The surface to be covered here is a patch where greasy side chains on neighbouring strands meet a loop with exposed backbone, and lysines sit at its margins. It belongs to the target, a secretion system C-terminal sorting domain-containing protein from Flavobacteriaceae. The binder is an antibody Fv, a heavy and a light variable domain that reach the target mainly through their CDR loops.

Every structure and every outcome below is computed, judged at the predicted interface; nothing has been measured.

Target sequence: MIFSGTLGTNTQSESQFAVYPNPASKGYVNITSKVAGAKNVSIFDVLGKQVVKTTLIGDRLDISKLNSGVYIVKIEQGKTSTTKKLVVK

Starting binder: VH: QVQLVQSGGEVKKPGASVKVSCKASGYTFNIYYVSWVRQAPGQGLEWMGWIIVMLDATNYEQKFQGRVTMTTDTSTGTAYMELRSLTSDDTAVYYCARGNGTDDNLLLRRLMKVWGQGTTVTVSS VL: DIQLTQSPDSLAVSLGERATINCKSSQSLYDSDYGVNLLAWYQQKPGQPPKLLIYWASTRASGVPDRFSGSGSGTDFTLTISSLQAEDVAVYYCQQLGGASETFGGGTKVDIK

Predicted complex (target, then binder):
């Protein structure tokens, strides 16, 4: 028996990207992708102010200038876009 | 088009708590601000705070710090505002509001473009 | 903390005439990173939730008639209704988004004279 139903979700493709360590405590994070190539990375504070904007070629992103707190990381690669929580200690 | 539907009105006694729900007609695996605003009878709008959906990061107006808790349930697309230790001064219509999820600029998502219908909370002895 | 003062508290304007509402902020609302003033205007008709009219001081929200306009910068802002219509009878609020708190002005009631 095949159950047919349309799942109308707005789920993004989170499994393509990983951000670690999170919490970050040593002034950097790794942002990895299942797809090779550069990633466009933006980081925002909780008031929506952009505090980082870069094209990341490797995986390691310097965040040593960020104050401790909660941040929003937007990662774009090709047509895939993902938003993740980042905690900086 | 997103619609926000709030829970029904409530009558409470002083010292009780109230928890108001705010359900979006659609939901996304994305970041939205849900703001809470109240309006006492015959009075202006009073900002209570916001919560960022998926992050559970909150920002409360100082007046409510310690008495308010804002939460979300991303599986149902529902936001909640709980106000504790109620007094008659808390009698008001409570609104939820959010920005439009189509904006790439997170500052634009802080705007209150869509409002719920309001939930009347009456606190009387 | 940022305080907003609206003036006048109320006004009566003849149909078709101009209505002008002022909002003054205790601190500048200009955000130099984004080049905008972090101020919004809302309309609230009796028995209804508020409706966004203007954001970033001067940008009209979608579906808002062009008789509504916003102007000003820094600390001094104005909402103008160029030709008042019967359906514009409402209370109007400014809101600042310049700080973590996103407070509202006290409101201005607009009636037909």
């Amino acid at each position: 028996m095949i159950f047919s139903g349309t799942l109308g979700t707005n789920t993004q493709s989170e499994s393509q990207f990983a951000v670690y360590p999170n919490p970050a405590s040593k002034g950097y994070v790794n942002i990895t992708s299942k797809v090779a190539g550069a990633k466009n990375v933006s980081i925002f504070d909780v008031l929506g102010k952009q505090v980082v904007k870069t094209t990341l070629i490797g995986d390691r992103l310097d965040i040593s200038k960020l104050n401790s707190g909660v941040y929003i990381v937007k990662i774009e690669q090709g047509k895939t876009s993902t938003t993740k929580k980042l905690v900086v200690k | 088009q997103v619609q926000l539907v709030q829970s029904g009105g409530e009558v409470k006694k002083p010292g009780a708590s109230v928890k108001v729900s705010c359900k979006a007609s659609g939901y996304t695996f994305n970041i939205y601000y849900v703001s809470w605003v109240r309006q006492a009878p015959g009075q202006g709008l009073e900002w209570m705070g916001w919560i960022i959906v998926m992050l559970d990061a909150t920002n409360y107006e100082q007046k409510f710090q310690g008495r308010v808790t804002m939460t979300t349930d991303t599986s149902t697309g529902t936001a909640y505002m709980e106000l504790r230790s109620l007094t008659s001064d808390d009698t008001a219509v409570y609104y939820c509001a959010r920005g439009n999820g189509t904006d790439d600029n997170l500052l634009l998502r802080r705007l209150m473009k869509v409002w719920g219908q309001g939930t009347t909370v009456t606190v009387s002895s | 903390d940022i305080q907003l003062t609206q003036s006048p508290d109320s006004l009566a304007v003849s149909l078709g005439e101009r209505a002008t509402i002022n909002c003054k902020s205790s601190q500048s609302l200009y955000d130099s990173d984004y080049g905008v003033n972090l101020l919004a205007w809302y309309q609230q008709k009796p028995g209804q939730p508020p409706k966004l009219l203007i954001y970033w001081a001067s940008t009209r929200a979608s579906g808002v008639p062009d008789r509504f306009s916003g102007s000003g910068s820094g600390t001094d802002f104005t909402l103008t209704i160029s030709s008042l219509q019967a359906e514009d009878v409402a209370v109007y609020y400014c809101q600042q988004l310049g700080g973590a708190s996103e407070t509202f002005g006290g409101g201005t009631k607009v009636d037909i004279k």

Binder residues carry the prefix H: (heavy chain) or L: (light chain), numbered sequentially along each chain; target residues carry none. The strands offer Phe44, Val70, Tyr71, Ile72, Thr83, Lys84 and Lys85; the loop runs from Asp45 to Gln50. Each mutant is compared with the template, meaning the best design so far, which at first is the starting binder.

## L:Tyr30

Problem: L:Tyr30 sits in CDR-L1 and has no lasting contact with the target. What does the substitution L:Tyr30 to Phe, which removes only a hydroxyl, do?

Solution: The mutant performs on a par with the template in silico, and the template stays. Phe30 makes no steady contact either, although the pose shifts. A side chain away from the target probably has little to lose with its hydroxyl.

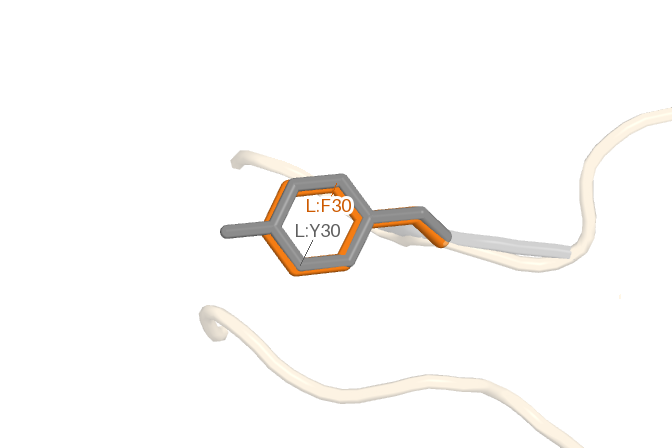
L:Tyr30 (gray) and its replacement Phe (orange), with no target residue close enough to be drawn. Throughout, dashed lines are the polar contacts of just the one model drawn; the text goes by what most predictions agree on, which may be fewer bonds.

## H:Phe29 and H:Arg110

Problem: In CDR-H3, the side chain of H:Arg110 hydrogen-bonds to the backbone of Leu47 and lies against that residue. H:Phe29, in CDR-H1, touches nothing steadily. What follows from H:Phe29 to Tyr together with H:Arg110 to Asn?

Solution: The mutant is inferior by the score, so neither substitution is kept. Its predicted pose is too uncertain for new contacts to be read. Asn is shorter than Arg and uncharged, so it may not replace the grip on Leu47, but the pair does not show which change matters.

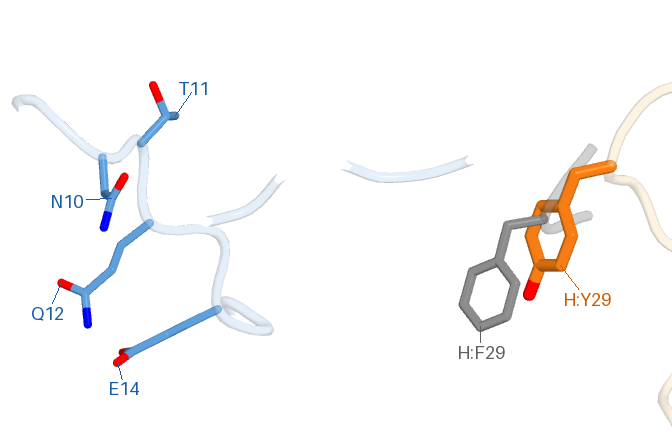
H:Phe29 to Tyr, with target residues Asn10, Thr11, Gln12 and Glu14.

## H:Ala57

Problem: H:Ala57, in CDR-H2, only grazes Val46. Does so small a side chain matter? Consider H:Ala57 to Gly, made alone.

Solution: The mutant is a poorer predicted binder than the template, which remains in place. The model does not settle on a reliable pose, so no contact can be assigned to Gly57. Losing the methyl group removes a little hydrophobic surface and may loosen the loop.

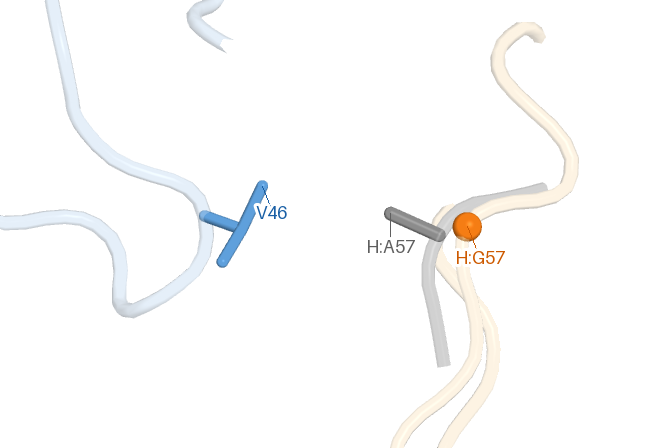
H:Ala57 to Gly, beside the target's Val46.

## H:Ile52 and H:Leu106

Problem: H:Ile52 of CDR-H2 rests on Val46, while H:Leu106 of CDR-H3 covers Phe44 and Ile72. Can this greasy region take H:Ile52 to Arg and H:Leu106 to Tyr?

Solution: The mutant underperforms the template in silico, and both original residues stay. The placement is again uncertain, leaving no dependable contacts to describe. A charged Arg is probably a poor match for hydrophobic Val46, though the Tyr may share the blame.

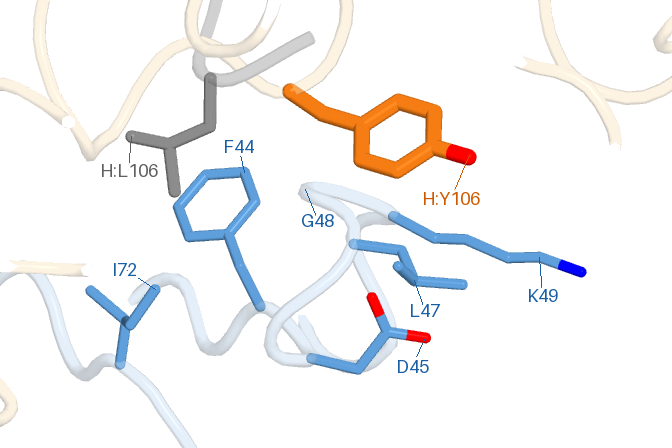
H:Leu106 to Tyr, with target residues Phe44, Asp45, Leu47, Gly48, Lys49 and Ile72.

## H:Ile31 and H:Ala57

Problem: H:Ile31, in CDR-H1, packs against Ile72 and Thr83; H:Ala57 still just grazes Val46. What happens when H:Ile31 becomes Pro and H:Ala57 becomes Ile?

Solution: The mutant outperforms the template in silico and becomes the new template, carrying both substitutions. Pro31 has no steady contact, but Ile57 now packs on Val70 and Lys85. The pose shifts: H:Leu55 gains Lys84 and gives up its packing on Lys85, H:Ile52 leaves Val46, and L:Tyr34 loses its hydrogen bond to the backbone of Gly48. The larger hydrophobic side chain at 57 plausibly helps by covering Val70, but the two changes are not separated.

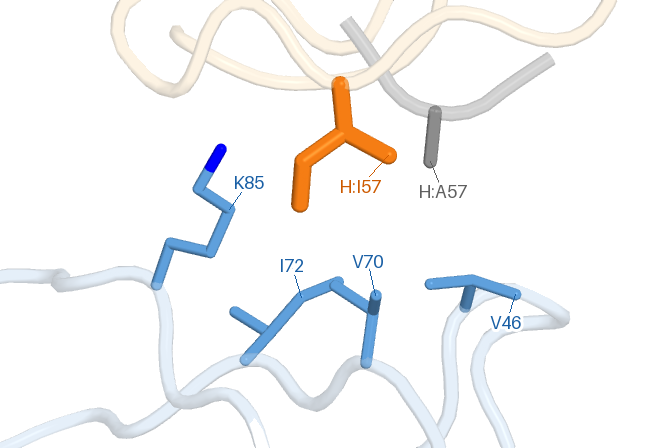
H:Ala57 to Ile, with target residues Val46, Val70, Ile72 and Lys85.

## H:Asp104 and H:Leu107

Problem: In CDR-H3, H:Leu107 packs on Gly48 and pairs with it backbone to backbone, while H:Asp104 has no steady contact. What do H:Asp104 to Asn and H:Leu107 to Arg change?

Solution: By the score, mutant and template are level, and the template is retained. Arg107 packs on Gly48 and also on Lys49, Asn104 remains without steady contact, and in the shifted pose L:Asp31 loses its salt bridge with Lys49. Arg brings a positive charge near a positive Lys49, which may offset the added packing.

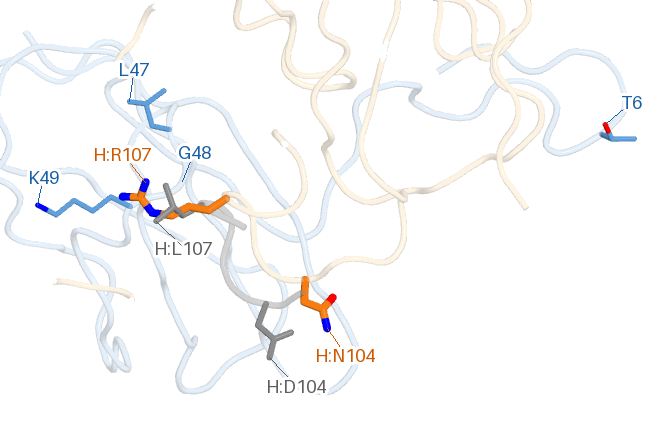
H:Leu107 to Arg and H:Asp104 to Asn, with target residues Thr6, Leu47, Gly48 and Lys49.

## H:Tyr27 and L:Asp31

Problem: L:Asp31, in CDR-L1, forms a salt bridge with Lys49. H:Tyr27, in CDR-H1, has no steady partner. Must Lys49 be met by an acid? Take H:Tyr27 to Gly with L:Asp31 to Trp.

Solution: This mutant is neither a better nor a poorer predicted binder, and the template does not change. Trp31 packs on Lys49 in place of the salt bridge, Gly27 just reaches Ile2, and the pose moves. A broad aromatic ring can cover a lysine's carbon chain, which may compensate for the lost charge pairing.

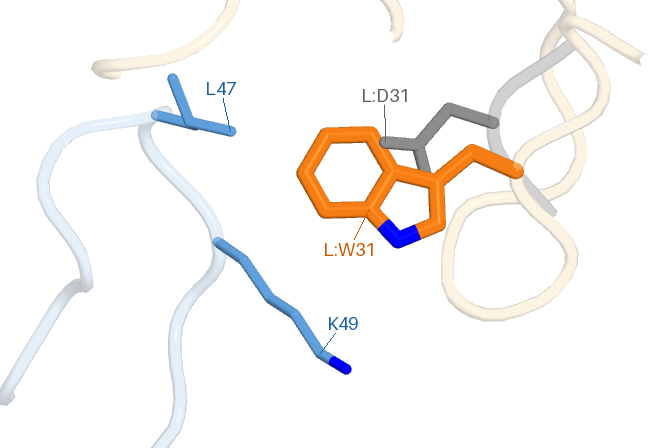
L:Asp31 to Trp, with target residues Leu47 and Lys49.

## H:Ile57 and H:Leu106

Problem: In the template, H:Ile57 packs on Val70 and Lys85, and H:Leu106 on Phe44, Gly48 and Ile72. Are these side chains interchangeable with other hydrophobic ones? Test H:Ile57 to Phe and H:Leu106 to Ile.

Solution: The mutant is inferior to the template by the score, and Ile57 and Leu106 are kept. No trustworthy pose emerges from which to read contacts. Both replacements are still hydrophobic, so size or shape may be the issue, at one position or both.

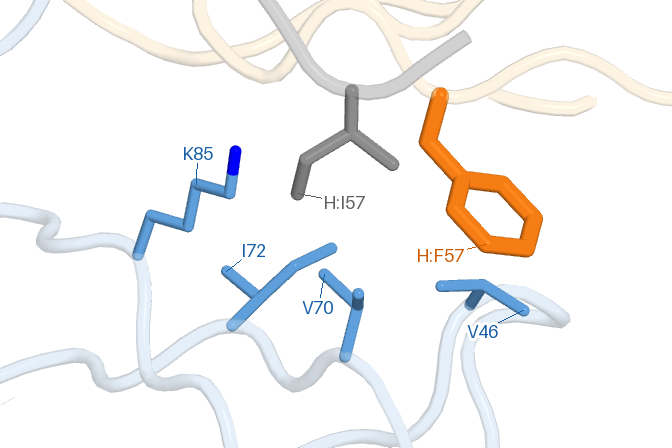
H:Ile57 to Phe, with target residues Val46, Val70, Ile72 and Lys85.

## H:Tyr32 and H:Asn105

Problem: H:Tyr32, in CDR-H1, makes no steady contact, and H:Asn105, in CDR-H3, only skims Gly48. What comes of H:Tyr32 to Phe and H:Asn105 to Thr?

Solution: In silico the mutant matches the template, which carries on as before. Neither new residue holds the target steadily. The pose shifts, and L:Tyr34 gains a hydrogen bond to the backbone of Gly48. Both substitutions are modest in size and sit where little contact existed, which may be why so little changes.

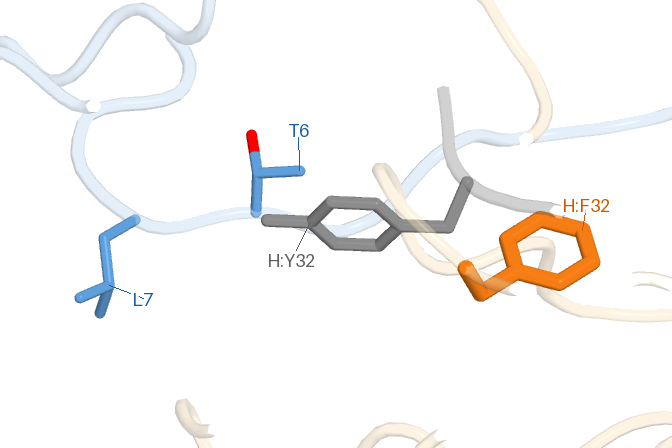
H:Tyr32 to Phe, with target residues Thr6 and Leu7.

## H:Thr28 and H:Ile52

Problem: H:Ile52 now packs on Ile72, and H:Thr28, in CDR-H1, has no steady contact. Does more aromatic surface help? Try H:Thr28 to Trp and H:Ile52 to Phe.

Solution: The mutant is about as good a predicted binder as the template, so neither substitution is adopted. Trp28 packs on Phe3, and Phe52 keeps the contact with Ile72 in a shifted pose. Phe is hydrophobic like Ile, which probably lets it serve the same neighbour.

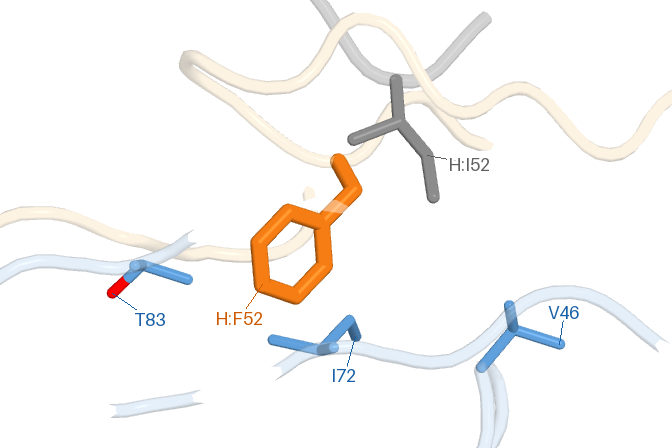
H:Ile52 to Phe, with target residues Val46, Ile72 and Thr83.

## H:Leu106 and H:Arg110

Problem: H:Leu106 covers Phe44, Gly48 and Ile72, while H:Arg110 packs on Leu47. What if the chemistry is reversed, with H:Leu106 to Glu and H:Arg110 to Leu?

Solution: The mutant is far inferior by the score, and the template keeps both residues. The model cannot place it with confidence, so its contacts stay unknown. A negative charge facing Phe44 and Ile72 is a likely problem, though losing Arg110 may contribute.

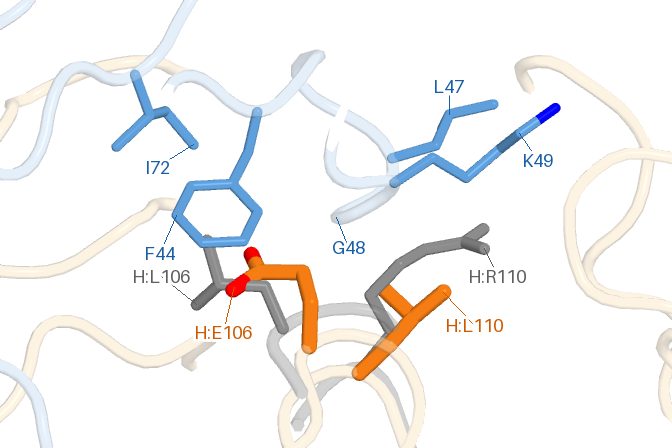
H:Leu106 to Glu and H:Arg110 to Leu, with target residues Phe44, Leu47, Gly48, Lys49 and Ile72.

## H:Gly26

Problem: H:Gly26, in CDR-H1, has no steady contact. Can H:Gly26 to Leu recruit the target by adding a hydrophobic side chain?

Solution: The mutant and the template are practically equal in silico, and Gly26 stays. Leu26 finds no steady contact, even though the pose shifts. Extra hydrophobic surface probably offers little where it does not meet the target.

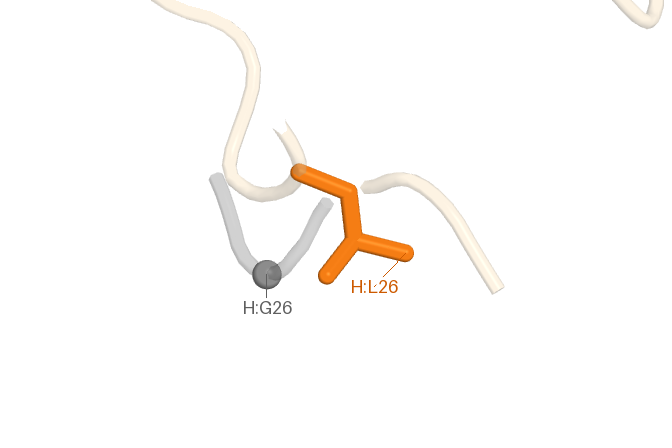
H:Gly26 to Leu, with no target residue close enough to be drawn.

## H:Leu55

Problem: H:Leu55, in CDR-H2, packs on Ile72, Thr83 and Lys84. What does the single substitution H:Leu55 to Arg do here?

Solution: The mutant is a far poorer predicted binder, and Leu55 remains in the template. The pose is not reliable enough to show where Arg55 goes. With Lys84 and Lys85 nearby, another positive charge is probably unwelcome, and the fit to Ile72 may suffer too.

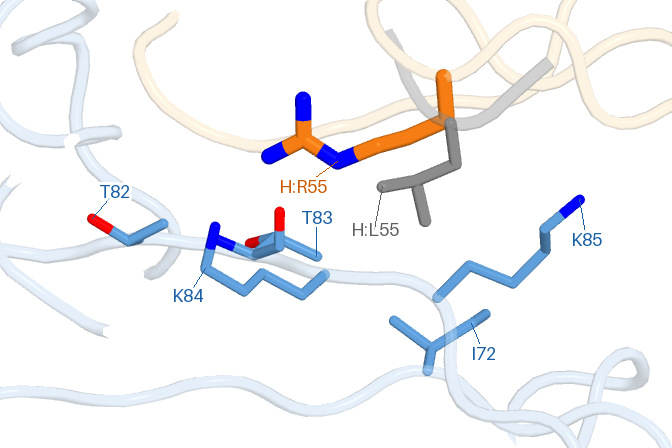
H:Leu55 to Arg, with target residues Ile72, Thr82, Thr83, Lys84 and Lys85.

## H:Tyr32 and L:Leu38

Problem: Neither H:Tyr32, in CDR-H1, nor L:Leu38, in CDR-L1, has a steady contact. What can H:Tyr32 to Ser and L:Leu38 to Tyr do from such positions?

Solution: The mutant far outperforms the template in silico and takes its place, with Ser32 and Tyr38 carried forward. Tyr38 packs on Lys49, Ser32 touches nothing steadily, and in the shifted pose L:Asp33 gives up its salt bridge with Lys49. Aromatic cover over the lysine may help, but the contacts hardly account for so large a gain, and the pair is never split.

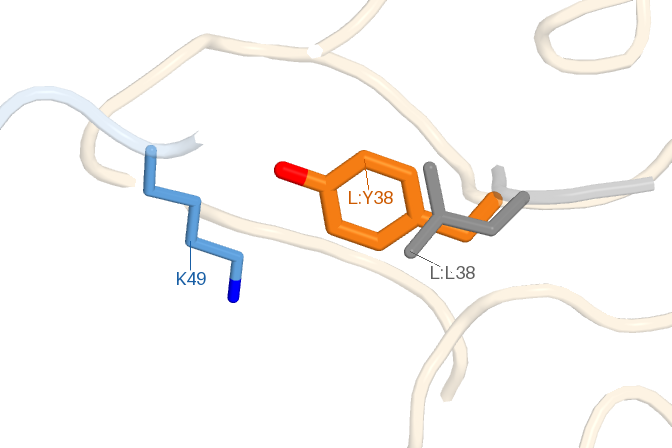
L:Leu38 to Tyr, beside the target's Lys49.

## H:Trp50 and H:Arg110

Problem: H:Trp50, in CDR-H2, packs on Val46. The side chain of H:Arg110 hydrogen-bonds to the backbone of Leu47 and packs on that residue. How much can be trimmed with H:Trp50 to Leu and H:Arg110 to Gly?

Solution: The mutant falls far below the template by the score, and both large residues are retained. No confident placement results, so there are no new contacts to trust. Both replacements are smaller, which probably uncovers Val46 and Leu47, but their separate costs are unknown.

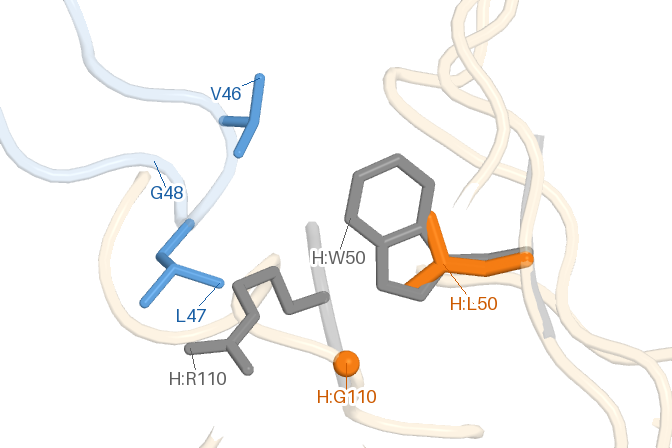
H:Arg110 to Gly and H:Trp50 to Leu, with target residues Val46, Leu47 and Gly48.

## H:Asp103

Problem: H:Asp103, in CDR-H3, has no steady contact. Does H:Asp103 to Glu, which keeps the charge and lengthens the side chain, make any difference?

Solution: The mutant is a better predicted binder than the template and replaces it, so Glu103 is carried forward. Yet Glu103 has no steady contact either, and the contacts do not explain the gain.

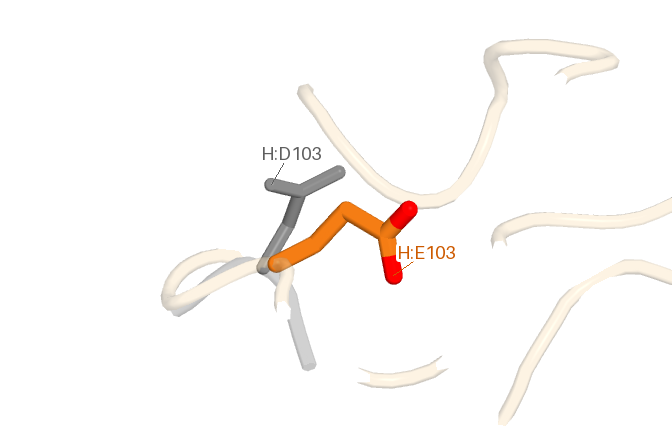
H:Asp103 to Glu, with no target residue close enough to be drawn.

## H:Asn30 and H:Asp104

Problem: H:Asn30, in CDR-H1, and H:Asp104, in CDR-H3, both lack steady contacts. Are they therefore free to change to Asp and Pro, respectively?

Solution: The mutant is inferior by the score, and the template stands. Neither new residue contacts the target steadily; the pose shifts and H:Leu107 gains packing on Lys49. That extra contact does not explain the poorer outcome. Proline may restrict the CDR-H3 loop, but this is only a guess.

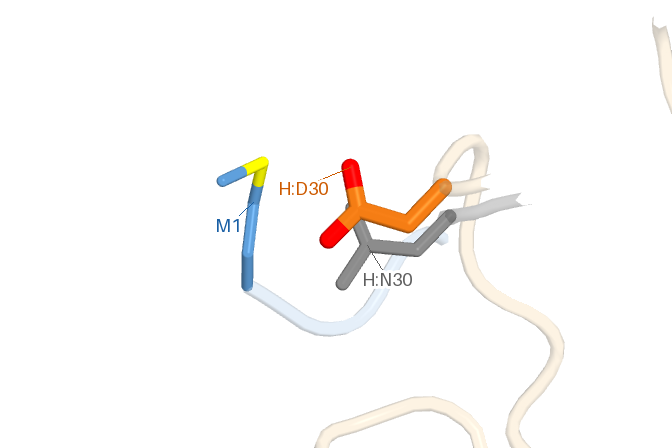
H:Asn30 to Asp, beside the target's Met1.

## The final design

The best design overall is the template with Glu103. It differs from the start by H:Ile31 to Pro, H:Tyr32 to Ser, H:Ala57 to Ile, H:Asp103 to Glu and L:Leu38 to Tyr. It is a far better predicted binder than the start, though confidence in its interface is only moderate.

Final binder: VH: QVQLVQSGGEVKKPGASVKVSCKASGYTFNPSYVSWVRQAPGQGLEWMGWIIVMLDITNYEQKFQGRVTMTTDTSTGTAYMELRSLTSDDTAVYYCARGNGTEDNLLLRRLMKVWGQGTTVTVSS VL: DIQLTQSPDSLAVSLGERATINCKSSQSLYDSDYGVNYLAWYQQKPGQPPKLLIYWASTRASGVPDRFSGSGSGTDFTLTISSLQAEDVAVYYCQQLGGASETFGGGTKVDIK

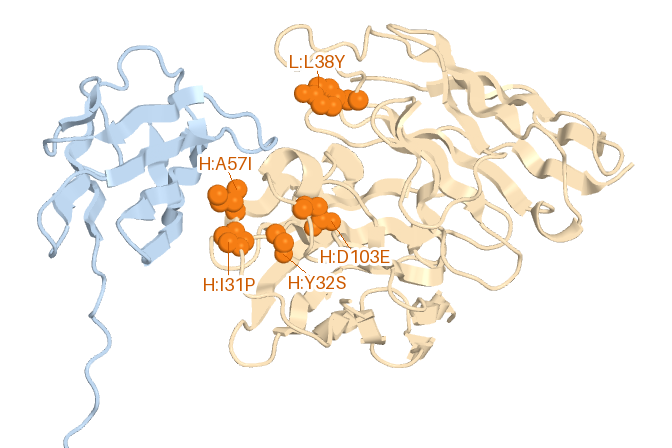
The whole final complex, with the target in pale blue, the binder in pale orange and the side chains that differ from the start as orange spheres.

## What this target wants from a binder

The predictions favor hydrophobic side chains over the strands. Leu55 of the heavy chain is the clearest case, since Arg alone there is far inferior. H:Leu106, over Phe44 and Ile72, fares poorly as Tyr, Ile or Glu, but always beside a second change. At H:57, Gly alone is worse than Ala; Ile appears in a superior pair and Phe in an inferior one, so a mid-sized hydrophobic residue looks best, tentatively. H:52 tolerates Phe in a pair, while Arg there belongs to a poorer one.

Around the loop, H:Trp50 covers Val46 and H:Arg110 holds Leu47. Every mutant that loses Arg110 is inferior, though never through that change alone. H:Tyr33 hydrogen-bonds to the loop's backbone and is untested, so keeping it is the cautious choice. Lys49 seems to accept an acid or an aromatic ring: L:Asp31 and L:Tyr38 both meet it in the final model, and Trp at L:31 holds level in a pair.

What the predictions advise against is positive charge at H:55, near the lysines, and, less certainly, negative charge at H:106 or smaller side chains at H:50 and H:110. Positions without contact are not automatically neutral: H:103 improves the prediction for reasons the contacts do not reveal.